# Side chains at a minibinder's interface with an Asl1-like protein

The target is an Asl1-like glycosyl hydrolase catalytic domain-containing protein from Eurotiales.

Target sequence: MVSFKSLLTATTLATAVLAIPHGGHGHGSHKHRSTHVASKRSSSSKRGAAYTTASNVHTLSSGASGNGTVSWAYDWNMYADGSLPSNVEYVPMLWGSKMFGGWLTAIETALNSGSNYIMGFNEPDASSQASMTASEAASSYKKYITPYSGKAKLVTPAVTSSTTEGEGLSWMKSFLSECSECDMSVLAVHWYGTSADEFKSFVQEAMQVAEDNGLDETWVTEFALTSAESGSGDQSSAADFLDEVLPWLDSQSGVGRYAYYMCADGYLLSGEELSSSGKVYVA

Starting minibinder: MSKEEKRKIIELIEEFEEIVEELFEQFKEIEERIFEAFVKMLKGTDDPEEKEELVELYEISIKVLMQMLKKKLKAIYEAFIEELKK

Co-folded model of the target and the binder:
Amino acid sequence: MVSFKSLLTATTLATAVLAIPHGGHGHGSHKHRSTHVASKRSSSSKRGAAYTTASNVHTLSSGASGNGTVSWAYDWNMYADGSLPSNVEYVPMLWGSKMFGGWLTAIETALNSGSNYIMGFNEPDASSQASMTASEAASSYKKYITPYSGKAKLVTPAVTSSTTEGEGLSWMKSFLSECSECDMSVLAVHWYGTSADEFKSFVQEAMQVAEDNGLDETWVTEFALTSAESGSGDQSSAADFLDEVLPWLDSQSGVGRYAYYMCADGYLLSGEELSSSGKVYVA
Amino acid sequence: MSKEEKRKIIELIEEFEEIVEELFEQFKEIEERIFEAFVKMLKGTDDPEEKEELVELYEISIKVLMQMLKKKLKAIYEAFIEELKK
């Protein structure tokens, strides 16, 4: 006979994780246990899903094997919306200033559910995105994210690949100089461009900036050919690009994680199936 | 009602109670972590305006946590009632 608890586990109801039936704020004994089960992710997989619909992560992950195993996912949000596959780590993001309300509940919920990293602001170097000066970003990062040092590894804001002064890695360098006490471990970048060689050169430059500033690793949390960015792009070119860059990314000891833009229909998926680029991404 | 039917209902009630207890224990842990984070953030500033902003962040976060608890408890209760109807 199937128990009620088994039925709830098979539905989205069991994704609820919390109980608070008390008013005390002390701990009896001081035993503080972080969620420090250092679960070994698949030790060979850096591959993540940038998603907006959780069912798309299930579709992507179910087709994956070997180095194509999807080990983590993020949705530009501070809450996971819907359940992810059990082997996929959710990574919360503090996208920008409009997300500060409810942050403590969101981040504590994510950490309690097994998130080990916190992503910073999304493209604060871009006026159409989070749009912050390096000083504003450093102040807000130190205020909202740095207090979680020791409970999670901290990821920088993700910058664009713009070569304009004050954008991209130029912005990142200014930010890092003002955030030396922010306890960050990971440098995050985005890339959109026209060739694998341009991509590799940019990622190498980002890794050098991370090394120069004492960060342990670089993440490429959005990347695609500009022809694929809108979701109506040439699947053949996207697949060829991924065929070339994925083995390279996997070989780079300075690259910790990456996520192609994006895990959705018109990108890595075609409806409810893998697209041509999706098949390459999870192979 | 048969003896077997009564036993199955009792088992369902016991499972429901266990799930509700687990939910409350999880919310207790998160509330404690929220308070600890809030205290740490307060200690990190001497600016009265920043302290006011942190108090508001804490108050909003607790309100969101209580809304989450209410929503999840309602969903568990509705699932329990649906199982009782079978």
């Amino acid at each position: 006979m199937v128990s009620f608890k088994s039925l709830l586990t098979a539905t989205t109801l069991a994704t609820a994780v919390l109980a608070i039936p008390h008013g005390g704020h002390g701990h009896g004994s001081h035993k503080h246990r972080s969620t420090h089960v250092a679960s070994k992710r698949s030790s060979s997989s850096k591959r993540g899903a940038a998603y907006t619909t959780a069912s798309n992560v299930h579709t992507l992950s179910s087709g994956a094997s070997g180095n194509g195993t999807v080990s983590w996912a993020y949705d530009w949000n501070m809450y996971a919306d819907g359940s992810l596959p059990s082997n996929v780590e959710y990574v919360p993001m503090l996208w920008g200033s409009k997300m500060f309300g409810g942050w403590l509940t969101a981040i504590e919920t994510a950490l309690n559910s097994g998130s080990n990293y916190i992503m910073g602001f999304n493209e604060p170097d871009a006026s159409s995105q989070a749009s912050m000066t390096a000083s504003e970003a450093a102040s807000s990062y130190k205020k909202y994210i740095t207090p979680y040092s020791g409970k999670a590894k901290l990821v920088t804001p993700a910058v664009t690949s713009s070569t304009t002064e004050g954008e991209g890695l130029s912005w990142m360098k200014s930010f890092l100089s003002e955030c030396s006490e922010c306890d960050m471990s990971v440098l995050a970048v985005h890339w959109y461009g026209t060739s694998a060689d341009e991509f590799k050169s940019f990622v190498q430059e980002a890794m050098q900036v991370a090394e120069d500033n004492g960060l342990d690793e670089t993440w490429v949390t959005e990347f695609a050919l500009t022809s694929a960015e809108s979701g109506s792009g040439d699947q053949s070119s996207a697949a060829d690009f991924l065929d070339e860059v994925l083995p390279w990314l996997d070989s780079q000891s300075g690259v910790g994680r990456y996520a192609y833009y994006m895990c959705a229909d018109g990108y890595l998926l075609s409806g409810e199936e893998l697209s041509s680029s999706g098949k390459v991404y999870v192979a | 009602m048969s003896k077997e039917e009564k036993r199955k209902i009792i088992e369902l009630i016991e499972e429901f109670e266990e799930i509700v207890e687990e939910l409350f224990e999880q919310f207790k842990e998160i509330e404690e972590r929220i308070f600890e984070a809030f205290v740490k953030m307060l200690k990190g500033t001497d600016d009265p305006e920043e302290k006011e902003e942190l108090v508001e962040l804490y108050e909003i976060s607790i309100k969101v946590l209580m809304q989450m608890l209410k929503k999840k408890l309602k969903a568990i209760y509705e699932a329990f009632i649906e199982e009782l109807k079978k």

All structures here, and all judgments of whether binding rises, falls or holds, are computed rather than measured.

## The target surface around T105 and K143

The Q26E, S61N form of the binder is predicted to grip the target more tightly than the starting design, our first reference. On the binder's first helix, Q26 lies against target V17 and L18 and hydrogen-bonds to the V17 backbone, whereas E26 meets target I20 in a shifted pose. On the second helix, S61 already hydrogen-bonds to target L104 and T105. N61 keeps those partners, bonds further to T105 and the G101 backbone, and touches G102, while binder I60 leaves G101.

Asparagine reaches farther than serine, and its amide both donates and accepts hydrogen bonds, which plausibly suits the exposed backbone where a target loop becomes a helix. Neither mutation can be credited alone, and both enter the reference.

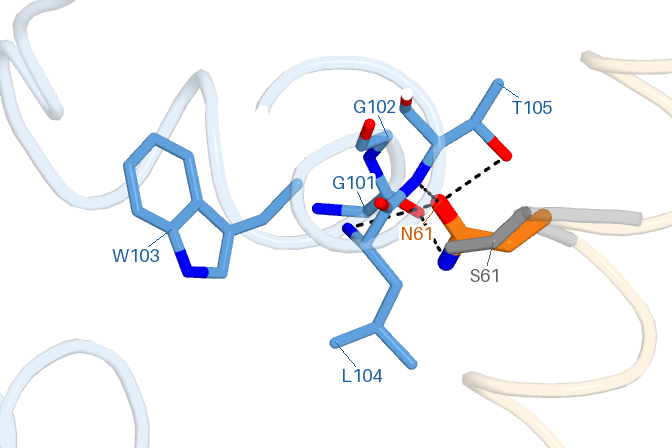
S61N is shown with the old side chain in gray, the new one in orange, and target G101, G102, L104 and T105 in blue. Here and below, any dashes link polar atoms that lie close in one sampled model; the description keeps to bonds found in a majority of the models.

On this prediction, E50D would leave binding about the same. E50, on the binder's second helix, only grazes target K143, while the shorter D50 forms a salt bridge with it as the pose shifts. An exposed ion pair may gain little over the same charges surrounded by water. The reference keeps E50.

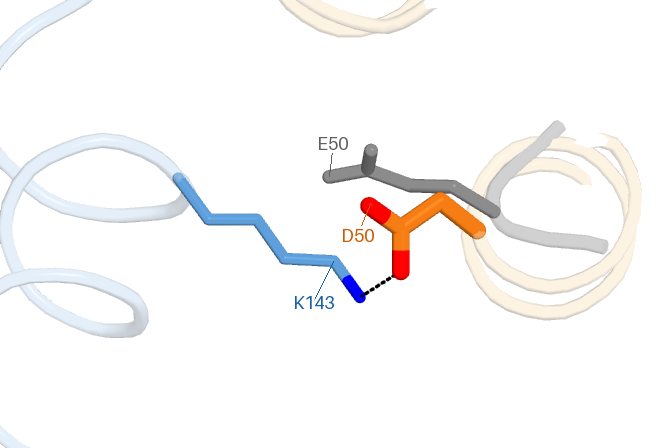
E50D is shown beside target K143.

The variant carrying R33T, I34D, N61L and V64N is expected to bind far less tightly than the reference. It cannot be placed reliably on the target, so only the old contacts can guide us. Binder R33 touches target E108 and hydrogen-bonds to N112, binder I34 rests on target L104, T105 and E108, and binder V64 covers T105.

Aspartate at 34 would put a negative charge beside a leucine and a glutamate, and leucine at 61 cannot make the amide's hydrogen bonds. Either could hurt, as could the other mutations, and none is kept.

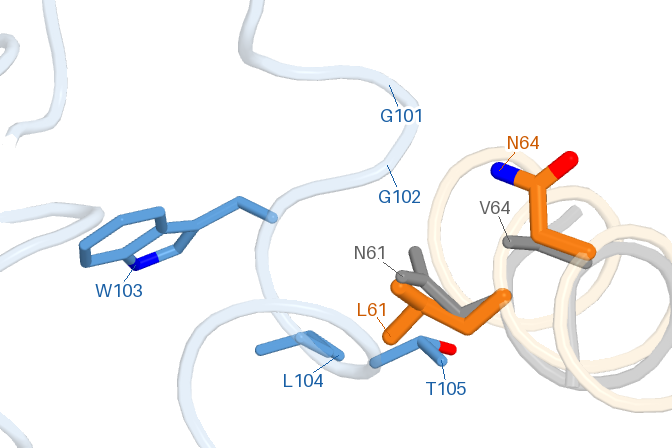
N61L and V64N are laid onto the earlier design's pose, near target G101, L104 and T105.

What E15K and L57R produce in the model is weaker binding. On the binder's first helix, E15 contacts target S3 and F4 and hydrogen-bonds to the F4 backbone, but K15 finds no lasting partner. On the second helix, L57 nestles against target G101, L104 and Y144. R57, in a different pose, touches F100 and G101 and bonds to Y144, but sits close to the positive target K143. Repulsion and the lost backbone bond are both plausible costs. The reference stands.

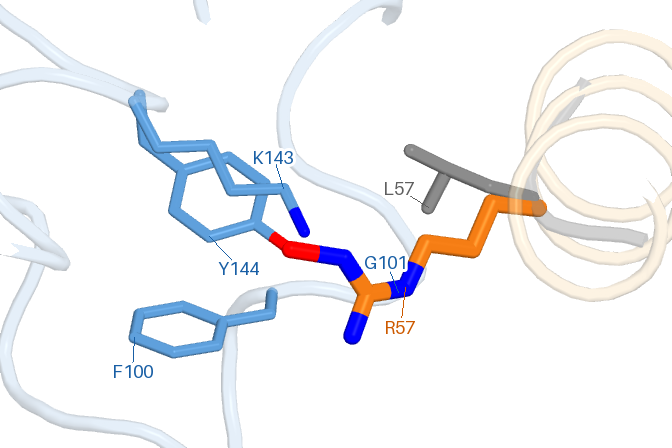
L57R is shown near target F100, G101, K143 and Y144, with the old binder laid onto the new pose.

## The target's E108, P147 and amino-terminal helix

Versus the reference, R33G is predicted to bind better. The arginine's contacts with target E108 and N112 give way to a glycine that only brushes E108 and K151, and nearby binder E36 gains a salt bridge with target K151.

Glycine usually destabilizes a helix, so the benefit probably comes from clearing away a long, positive side chain and letting E36 reach the lysine. A residue can make contacts of its own and still be a burden. G33 joins the reference.

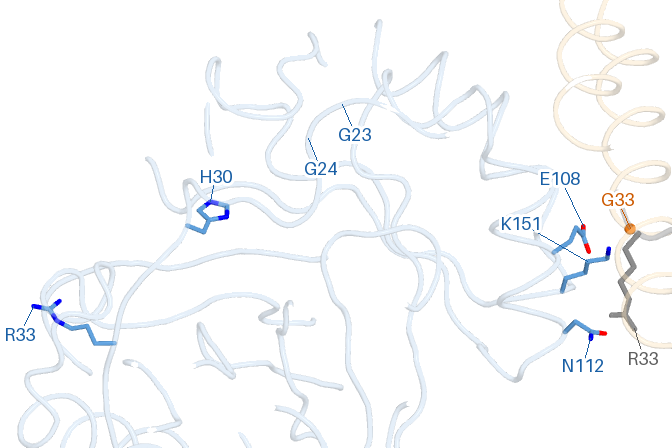
R33G is shown with target residues including E108, N112 and K151.

The I34L, F80G form grips the target less tightly in the prediction. Binder L34 retains target L104 and E108 but loses T105. Near the end of the binder's second helix, F80 lies against target F4, which G80 scarcely reaches. The pose shifts, and binder M41 parts from target Y144. Altered branching at 34 and a missing ring at 80 could each loosen the hydrophobic fit. Both mutations are dropped.

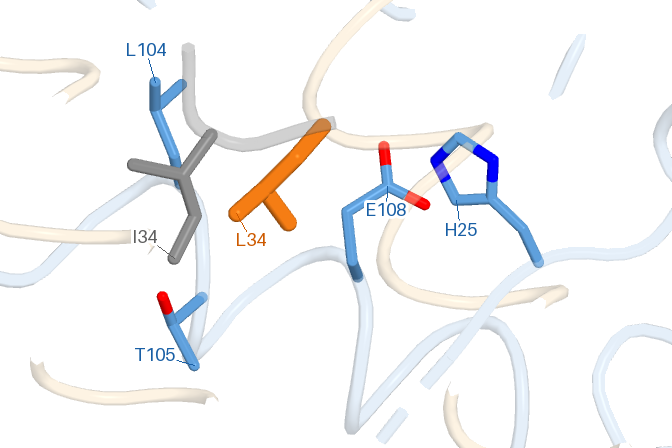
I34L is shown against target L104, T105 and E108.

On this prediction, E15V with A37H would make binding much weaker. No dependable bound arrangement emerges. In the reference, binder E15 bonds to the backbone of target F4, which a valine side chain cannot do, and the small binder A37 sits against target Y148, where histidine may not fit. These explanations remain inferences, and the reference is unchanged.

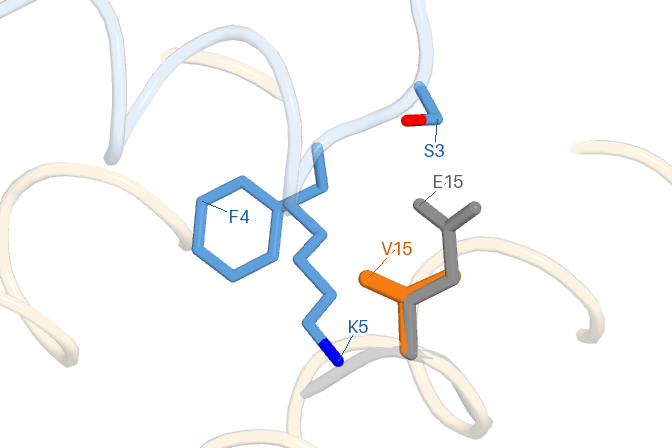
E15V is laid onto the earlier design's pose, beside target S3, F4 and K5.

The K40H variant is computed to bind less tightly than the reference. Late in the binder's first helix, K40 lies along target P147 and hydrogen-bonds to its backbone. H40 preserves the touch but loses the bond. Because this mutation comes alone, the inference is fairly direct: lysine's long, flexible chain delivers a donor to a carbonyl that histidine misses. K40 stays.

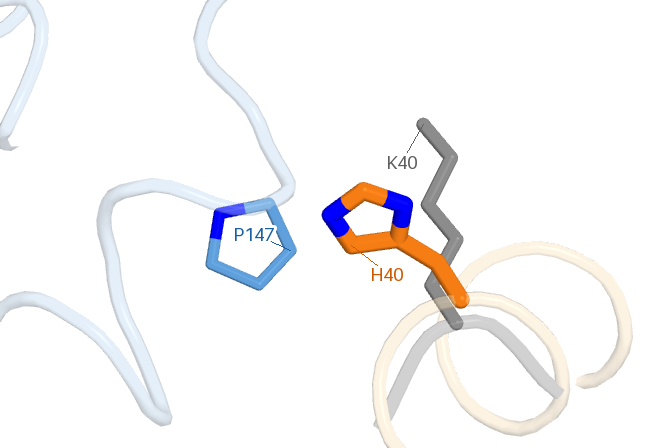
K40H is shown next to target P147.

What E26S produces is essentially unaltered predicted binding. By now binder E26 only skims target N112. S26 hydrogen-bonds to that residue, while binder A75 loses its contact with target L13. The gain and loss may cancel, or both may matter little. The reference retains E26.

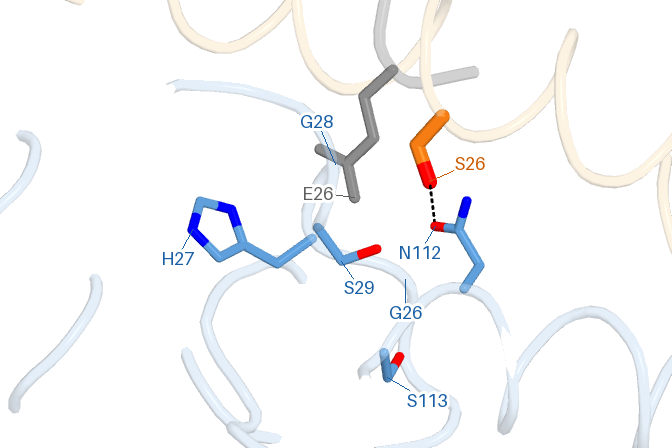
E26S is shown with target residues including N112 and S113.

## The target's aromatic residues F4 and Y144

Versus the reference, the combination of E15Q, L57E, V64I and K72R is modelled to bind better. Binder Q15 stays against target F4 and hydrogen-bonds to the backbone of K5 as well as F4, so a neutral amide seems to suit the start of this target helix. Binder E57 trades leucine's contacts with target G101 and L104 for packing and a hydrogen bond with Y144. Unlike arginine, it brings no positive charge toward target K143.

Binder I64 covers target T105 as valine does. Binder R72 gives up lysine's contact with target A16 and just reaches T12, and binder A75 leaves target L13. All four mutations pass into the reference, their separate contributions unknown.

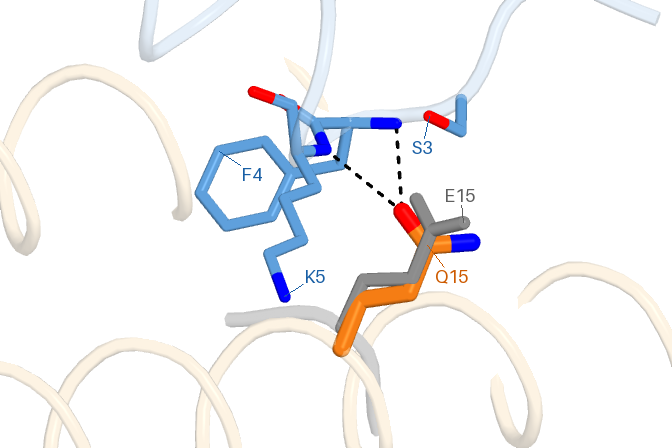
E15Q is shown beside target S3, F4 and K5.

The F27Y form is predicted to grip the target about as tightly as the reference. Neither ring at this first-helix position holds a persistent contact, so the added hydroxyl has no evident partner. The pose shifts, binder Q15 loses its bond to target K5, and binder E83 leaves target F4, apparently at little cost. F27 remains.

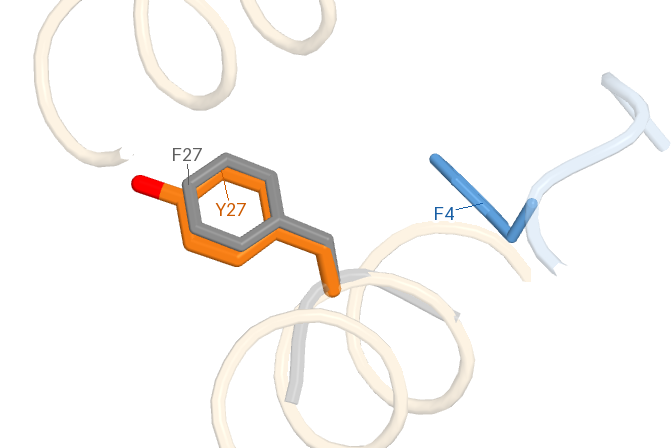
F27Y is shown with target F4, the old binder laid onto the new pose.

On this prediction, E57Y with F80L would make binding stronger. Binder Y57 gives up glutamate's hydrogen bond to target Y144 but still lies against that ring, recovers G101 and L104, and bonds to the F100 backbone. Tyrosine appears to combine leucine's hydrophobic coverage with a useful polar tip.

Binder L80 takes over phenylalanine's contact with target F4. Elsewhere, binder M41 gains target K143 and binder A79 gains target L8, while binder N61 loses its packing against T105. The two mutations share the credit and both enter the reference.

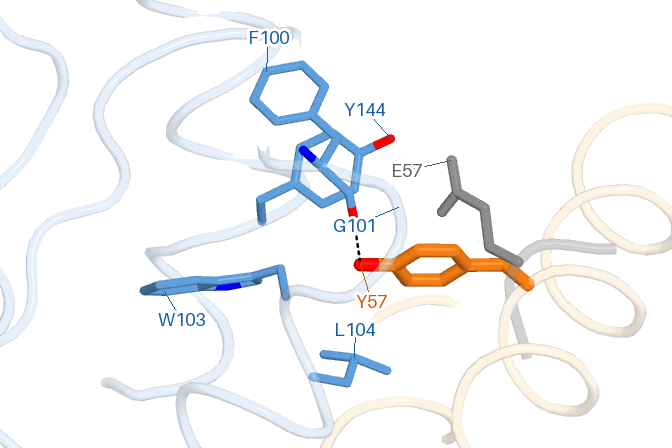
E57Y is shown among target F100, G101, L104 and Y144.

## The target helices bearing E108, K143 and F4

The G33Y variant is expected to bind far less tightly than the reference. Where glycine hardly meets the target, tyrosine contacts E108 and the target's own R33, hydrogen-bonding to the latter's backbone. However, the pose shifts: binder E36 loses its salt bridge to target K151, and binder A37 and K40 no longer rest against target Y148 and P147.

Read alongside R33G, this suggests that bulk at 33 displaces the next turns of the binder helix from their partners. The reference keeps glycine.

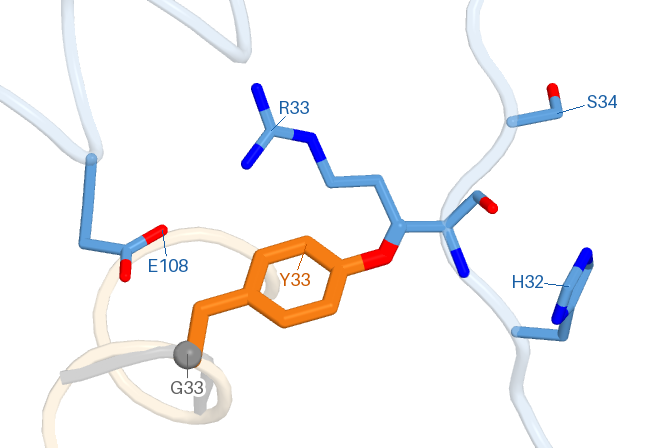
G33Y is shown near target R33 and E108, with the old binder laid onto the new pose.

What E50D produces in this newer reference is, again, little change in computed binding. This time binder E50 holds the salt bridge with target K143, and D50 loses it in a shifted pose. Since neither making nor breaking the pair moves the outcome, it probably contributes little. E50 is retained.

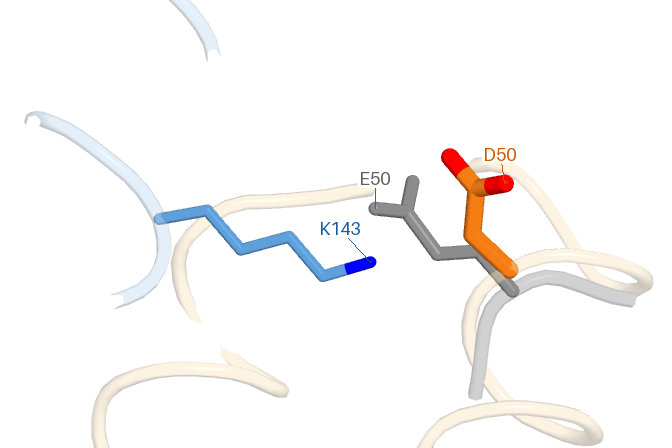
E50D is shown with target K143.

Versus the reference, K8G with I34N is predicted to bind far worse. Binder position 8, early in the first helix, has no stable target contact before or after. Binder N34 still touches target L104 and hydrogen-bonds to T105, but lacks isoleucine's packing against T105 and E108. Binder Y57 gains a bond to the target L104 backbone, while binder M41 and N61 lose target K143 and G102, respectively.

A hydrogen bond seems a poor exchange for hydrophobic bulk here, though glycine at 8 may also weaken the helix. Neither mutation is kept.

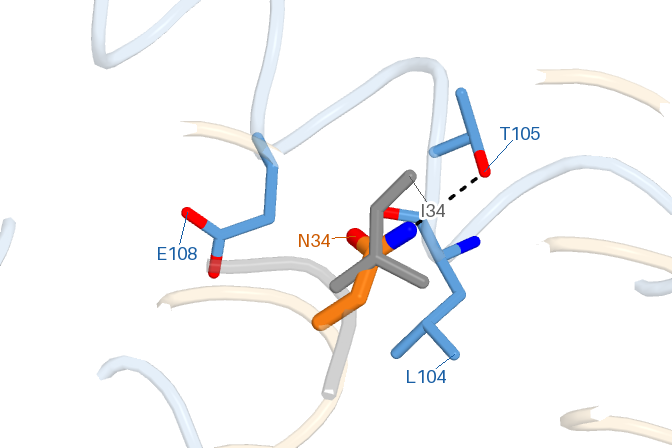
I34N is shown against target L104, T105 and E108.

The A75E, L80F form grips the target about as tightly as the reference in the model. On the binder's second helix, A75 only grazes target L8 and T15, and E75 settles on no partner. Binder F80 meets target F4 just as leucine does, suggesting that either hydrophobic residue serves. Binder I19, L23 and E26 gain contacts with target T11, L13 and T12, respectively, without evident benefit. The reference stands.

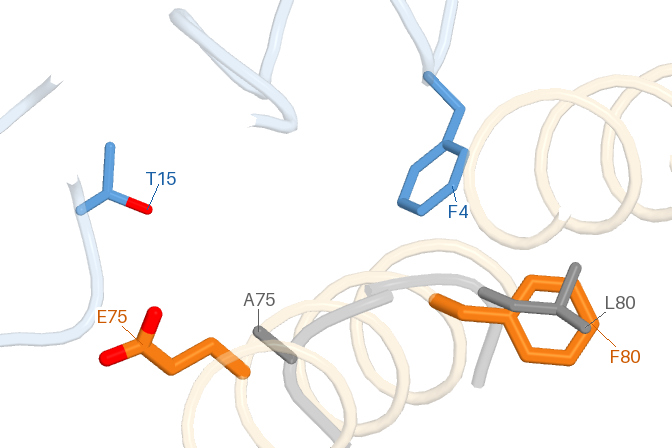
L80F and A75E are shown with target F4 and T15.

## The interface as a whole

The best design overall is the reference established by E57Y and F80L. It differs from the start by E15Q, Q26E, R33G, L57Y, S61N, V64I, K72R and F80L, and is predicted to bind far better, with a confidently modelled interface.

Final sequence: MSKEEKRKIIELIEQFEEIVEELFEEFKEIEEGIFEAFVKMLKGTDDPEEKEELVEYYEINIKILMQMLKKRLKAIYEALIEELKK

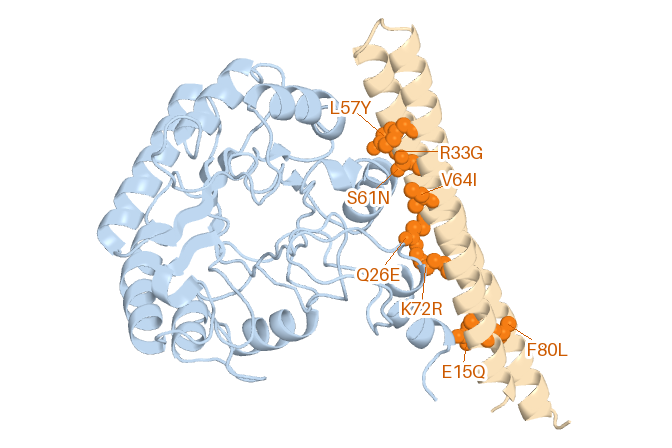
The final complex is shown with the target in pale blue, the binder in pale orange, and side chains that differ from the start as orange spheres.

The predictions favor a binder that covers two regions. At the target's amino-terminal helix, hydrophobic binder residues L12, F16, I19, I76, A79 and L80 gather around target F4 and L8, while binder E22 pairs with target K5. Binder position 80 appears to accept leucine or phenylalanine, and position 15 to prefer a side chain that bonds to backbone, such as glutamine.

Around target L104, T105 and Y144, the favored binder has isoleucine at 34, tyrosine at 57, asparagine at 61, and hydrophobic residues at 41, 64 and 65. Support for both regions comes from contacts and combined mutations. Single mutations speak more directly for glycine at binder position 33, which seems to let E36 and A37 settle against target K151 and Y148, and for lysine at 40, which reaches the target P147 backbone.

The predictions disfavor bulk at binder position 33 and histidine at 40. Less certainly, they argue against polar residues at 34, positive charge at 57, lysine or valine at 15, a large residue at 37 and glycine at 80. They favor a new hydrogen bond mainly when the surrounding packing survives.